Biochemist: The target is FlgN from Marinospirillum. What is its binding site like?

Structural biologist: It is a long, mostly helical surface mixing hydrophobic and polar side chains. Every structure and binding change we discuss is a computational prediction, unconfirmed by measurement.

Biochemist: The target sequence is: MSTNSTQAFKDLLLVAIGNLKKLLQVVEQEYQLLQTGASDAEELEALTEKKNQLLQQIEVDVDQRKEFLKTQDLNPDMDGLESFFASLPEANAAALRKGWNQLISLLEKIHQQNNINGRLINRALQHFDVLLNAMQETQGKVRVYHPSGGAGDLNIPRNLGKA

The starting 79-residue minibinder is: MDEVVKEKLEQIKGAKSYSEAFKKLVELYKYIEKKIKEGENSPEYKYYLNEVKKLIIKVLKLSVKKIQKIIQKFFSTFY

Here is the predicted structure of the unmutated complex.
């Protein structure tokens, strides 16, 4: 193994770490907006767009790391990665493991914050369901429109305006 | 039904991504708010406003689930 392969993997790690730091910031900003309870829809939309862009970049980072392992005739998984580290001089492997551990730490932080955000979102949805049911019981007419038109993957009923 | 609401709902239904749908939902939300402020405070517009708010929150849930799936896939491969 040459120092060229060490530098190549290091460059991939640095790009991936940068993207994960940006994603963590966006997920933390989302938390702050959700915590206020009166979230600006435009701000939430902007953060969601940035999340989508960063996730696309992160998927490319993963693919590039897998392709790197394949160019080293290694499995594109943790077994291959450990074999790659084992093939390097100890100092080189130690430096790359430090970067890898930083990447894992960022993923864990994103996972934790994202789950917190998910719980806030679920609570908000629960409150909307309670309020809407109460409004429908007093108005009567709107209930027929609501139950069949749940907005899962954007499946809004085509008959939204039917009387 | 308001023709702007009907047209925008069709655009949201045809969206190719949750980001595109979210952008359209924000546009619809703002239109409905404007109509209510201008005095169109009918039960129909109040219903539309609540439905759009709920849809926005559901789109946020999809973005959270997408992050969960990507992280879970990563951990199953590299952790």

In the first trial, binder F75 rests on target L107, while binder T77 touches target D77 and forms a backbone hydrogen bond with M78. How is binding affected by F75->L/T77->I?

Structural biologist: Hardly at all, by prediction, so neither is kept. L75 only grazes target L107, while I77 preserves both contacts, as a bond between backbones needs no particular side chain.

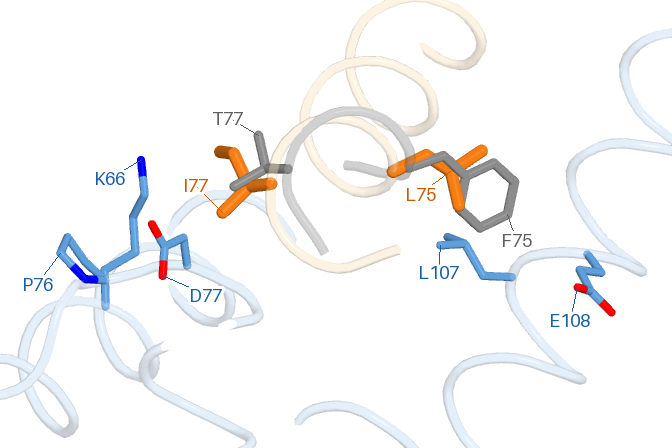
F75->L/T77->I near target D77 and L107, with old side chains gray, new ones orange and target residues blue. Here and below, any dashes link polar atoms that lie close in one sampled model; the text follows the consensus of the predictions, so the two can differ.

Biochemist: Binder K58 lies against target L125, and binder K61 touches target I121 and hydrogen-bonds to N122. Could K58->Y/K61->V boost affinity?

Structural biologist: No, predicted binding falls. The binder shifts, Y58 leaves target L125, and V61 keeps I121 but cannot bond to N122. That lost bond may matter, though neither replacement is isolated.

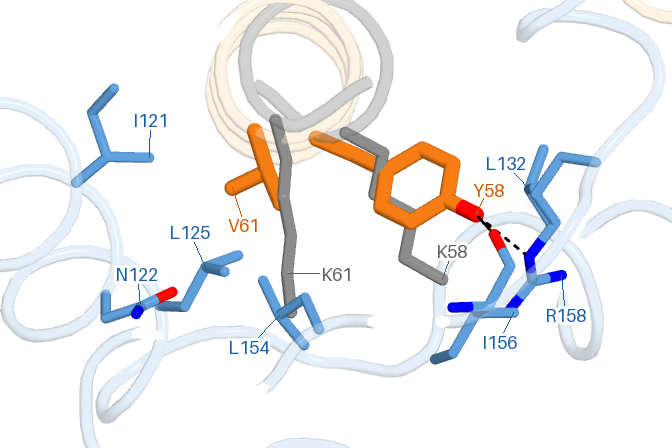
K58->Y/K61->V with target I121, N122, L125 and I156.

Biochemist: Binder I71 sits against target I110 and H111. Is the design improved by I71->Q?

Structural biologist: It appears not; predicted binding worsens sharply. Q71 retains target H111 and hydrogen-bonds to the L107 backbone, but loses I110. The new bond probably cannot repay the loss of hydrophobic packing.

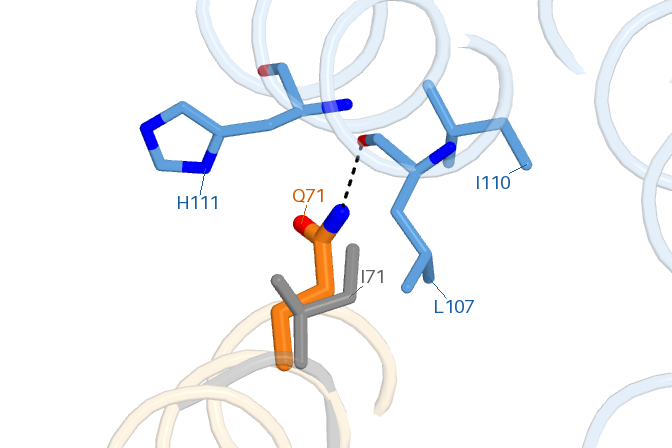
I71->Q with target L107, I110 and H111.

Biochemist: Binder F22 covers target L44, E45 and T48, and binder K54 forms a salt bridge with target D129. How does F22->V/K54->E affect binding?

Structural biologist: Very negatively, in the prediction. The binder moves, V22 no longer reaches target L44, and E54 has no lasting contact. Removing the large ring, reversing the charge, or both could be responsible.

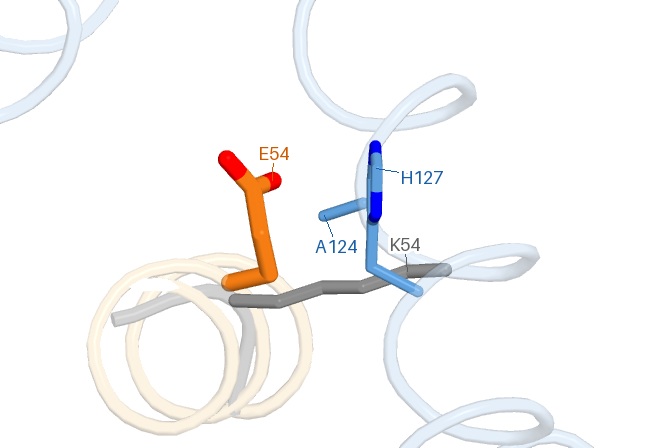
K54->E with target A124 and H127, the old binder overlaid on the new pose.

Biochemist: Binder A21 and L62, in helices 2 and 3, have no stable target contacts. Could A21->K/L62->E strengthen binding?

Structural biologist: Yes, predicted binding improves, making this the best design so far. Neither new residue engages the target, so direct contacts don't explain it. Elsewhere, binder Y47, N50 and K54 gain target M135, L131 and L132, respectively.

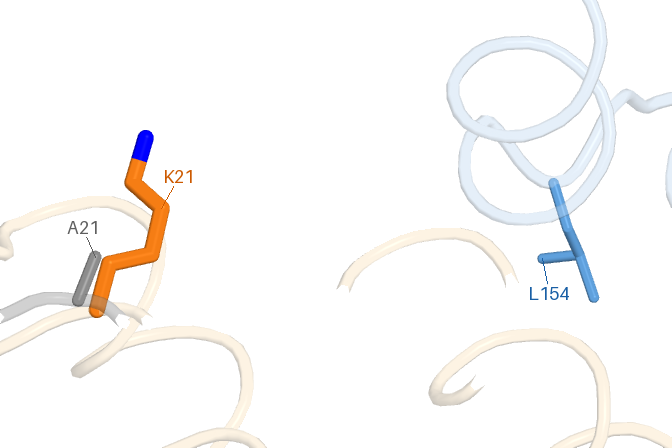
A21->K with target L154.

Biochemist: Building on that design, binder S63 hydrogen-bonds to target K51. Is S63->L an improvement?

Structural biologist: Apparently not; predicted binding stays level, and serine remains. L63 leans on target T48 and K51, so packing may roughly offset the lost bond.

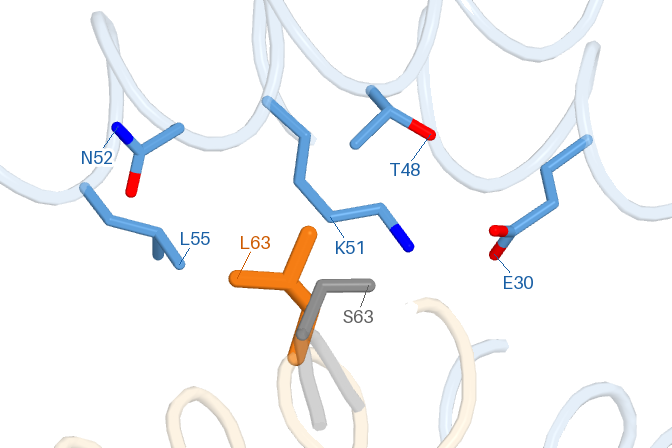
S63->L with target T48 and K51.

Biochemist: Binder K58 now just brushes target L125, while binder F74 nestles among target W100, L103, I104 and L107. How is binding affected by K58->E/F74->Y?

Structural biologist: It isn't, really, by prediction, so the pair is dropped. E58 still brushes target L125. Y74 trades target W100 and I104 for V62 and R65, hydrogen-bonding to the latter, perhaps an even exchange.

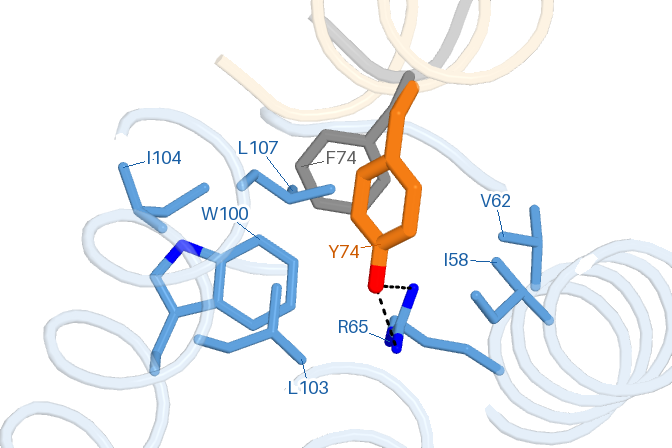
F74->Y with target V62, R65, W100 and L107.

Biochemist: Binder I67 contacts target L55 and N114. Could I67->N boost affinity?

Structural biologist: No, it is expected to reduce it. N67 keeps only target L55, and nearby binder V64 loses its packing against target N114 and G118. This stretch seems to prefer a hydrophobic side chain to an amide, which is costly to take out of water.

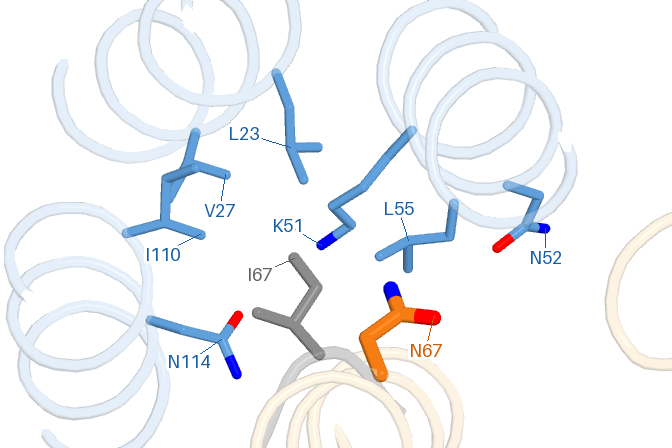
I67->N with target K51, L55 and N114.

Biochemist: Binder V26 touches target A41 and E45, and binder T77 still meets target D77 and M78. Is the design improved by V26->I/T77->I?

Structural biologist: It appears not; modelled binding is much worse. Both residues keep their partners, though binder N50 and V64 lose packing. T77->I appeared in a neutral pair earlier, so suspicion falls on extra bulk at 26, but the local contacts don't explain the drop.

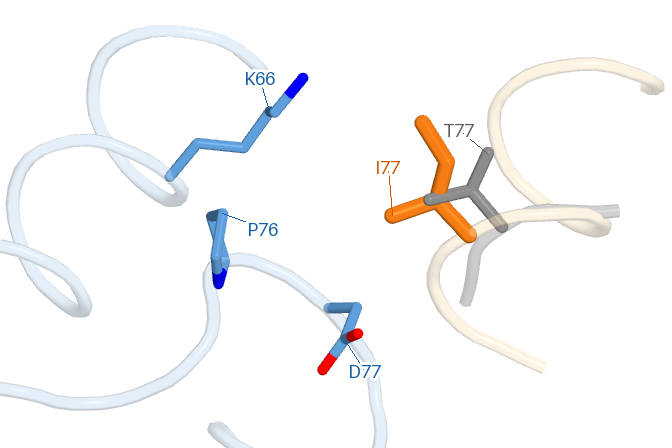
T77->I with target K66, P76 and D77.

Biochemist: Binder L60 spans target L44 and I121, while binder K58 grazes target L125. What does K58->R/L60->A do to binding?

Structural biologist: It is predicted to weaken it greatly. R58 behaves like the lysine, but A60 loses target L44 and scarcely reaches T48 and I121. A gap in the hydrophobic packing is the likelier cause, although the replacements come together.

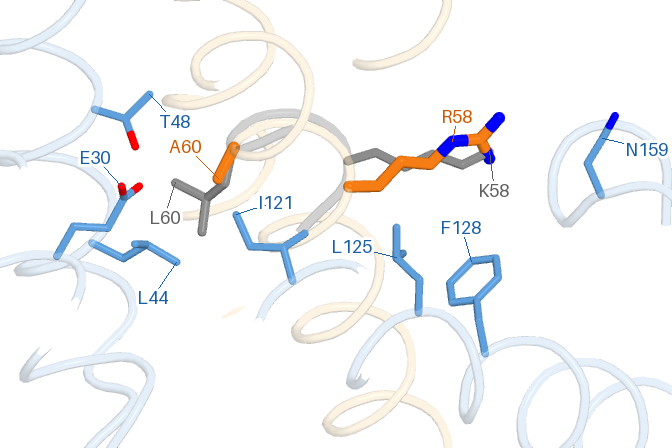
K58->R/L60->A with target L44, T48, I121 and L125.

Biochemist: Binder V26 meets target A41 and E45, and binder N50 meets target L131 and L132. Could V26->D/N50->W raise affinity?

Structural biologist: No, computed binding declines. W50 adds target F128 and M135, but D26 only skims A41 and E42. A negative charge near target E42 and E45 may outweigh anything tryptophan offers.

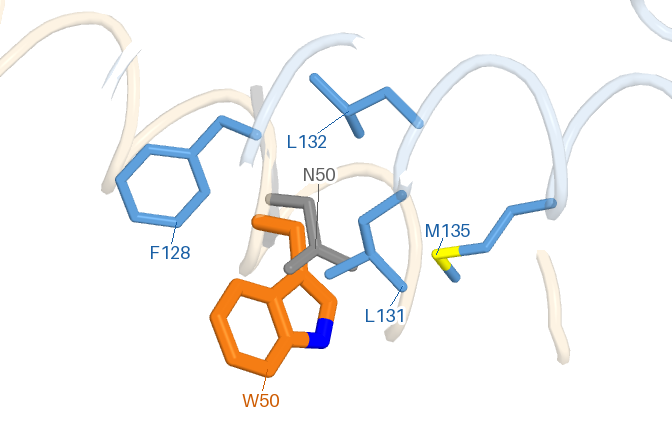
N50->W with target F128, L131, L132 and M135.

Biochemist: Binder L9, in helix 1, has no persistent target contact, and binder K58 lightly touches target L125. Is the binder improved by L9->F/K58->E?

Structural biologist: It appears so in the prediction, and this becomes the best design so far. Neither new residue holds a target contact, although binder I57 gains target F128 and binder F74 gains target V62. The benefit may be indirect, and neither replacement can be credited alone.

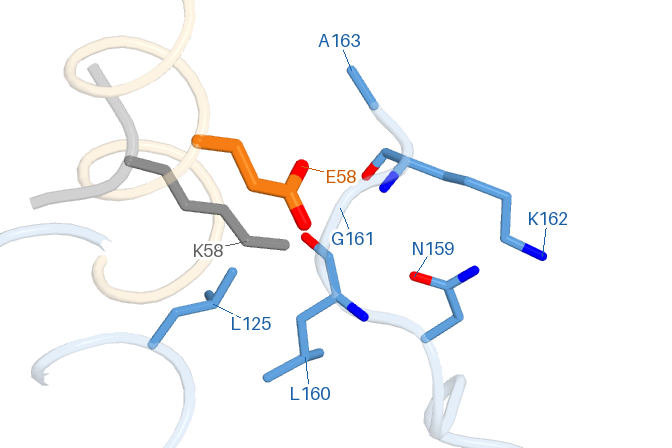
K58->E with target L125 and N159 through A163.

Biochemist: Binder K13, also in helix 1, has no regular target partner. How is binding affected by K13->Q?

Structural biologist: Predicted binding scarcely changes, so lysine stays. Q13 also lacks a partner, consistent with a position outside the interface.

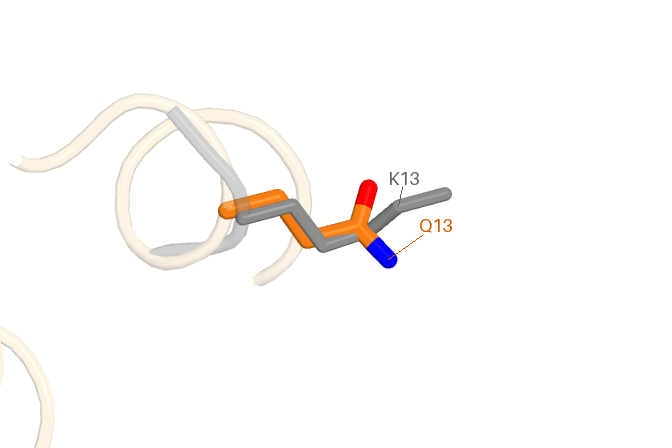
K13->Q, with no target residue close enough to draw.

Biochemist: Binder E58 has no firm contact, while binder I67 touches target K51, L55 and N114. Could E58->M/I67->N boost binding?

Structural biologist: No, the prediction is weaker binding. M58 reaches target L125, and N67 keeps its partners and adds a hydrogen bond to N114. However, the binder shifts, and its Y18, L60 and V64 lose packing. Asparagine is the probable liability, given its earlier result alone.

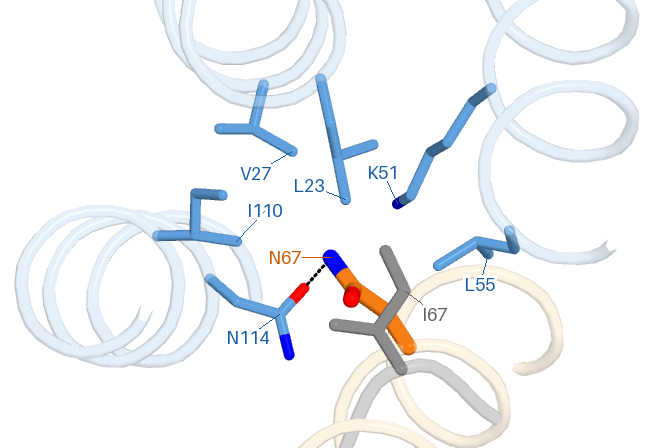
I67->N with target K51, L55, I110 and N114.

Biochemist: Binder I57 lies against target A124, L125 and F128. Is the design improved by I57->M?

Structural biologist: It appears so; predicted binding improves, and methionine is kept. As the binder repositions, M57 retains those partners and adds target L34, A38 and I121. Its longer, flexible side chain probably fills the space between the target helices better than branched isoleucine.

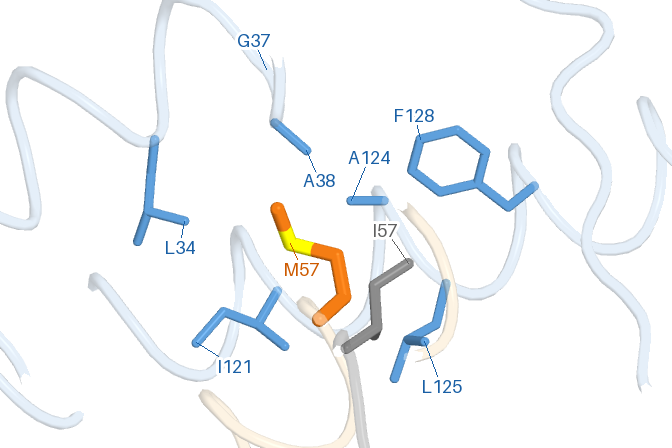
I57->M with target L34, A38, I121, A124, L125 and F128.

Biochemist: Which design is best overall?

Structural biologist: The one carrying L9->F/A21->K/I57->M/K58->E/L62->E. It is predicted to bind far better than the start, with a confidently modelled interface. Its sequence is: MDEVVKEKFEQIKGAKSYSEKFKKLVELYKYIEKKIKEGENSPEYKYYLNEVKKLIMEVLKESVKKIQKIIQKFFSTFY

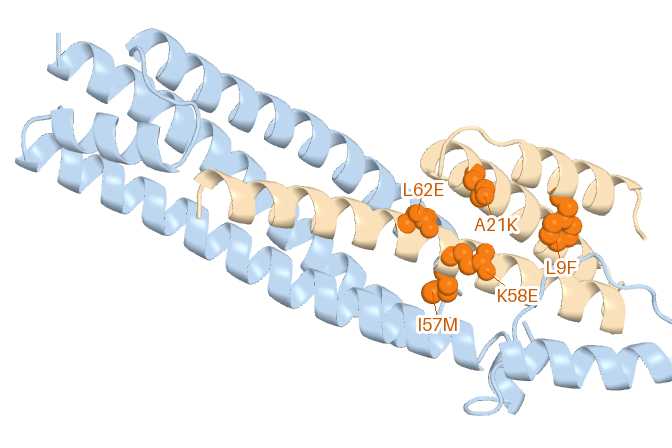
The final complex, with the target pale blue, the binder pale orange and side chains that differ from the start as orange spheres.

Biochemist: What does this target want from a binder?

Structural biologist: The predictions favor a hydrophobic face along binder helix 3. Single replacements give the clearest evidence: methionine over isoleucine at 57, and isoleucine over polar amides at 67 and 71. Paired replacements suggest keeping L60 and, on helix 2, a large F22 and a compact, uncharged V26.

Around that core, they tentatively favor binder K54 and K61, which pair with target D129 and N122. Binder positions 13, 63, 74 and 75 seem to tolerate the replacements tried, and positions without direct contacts may still matter. The predictions argue against shrinking core side chains, placing acidic residues beside the target's own, or trading hydrophobic packing at 67 and 71 for a hydrogen bond.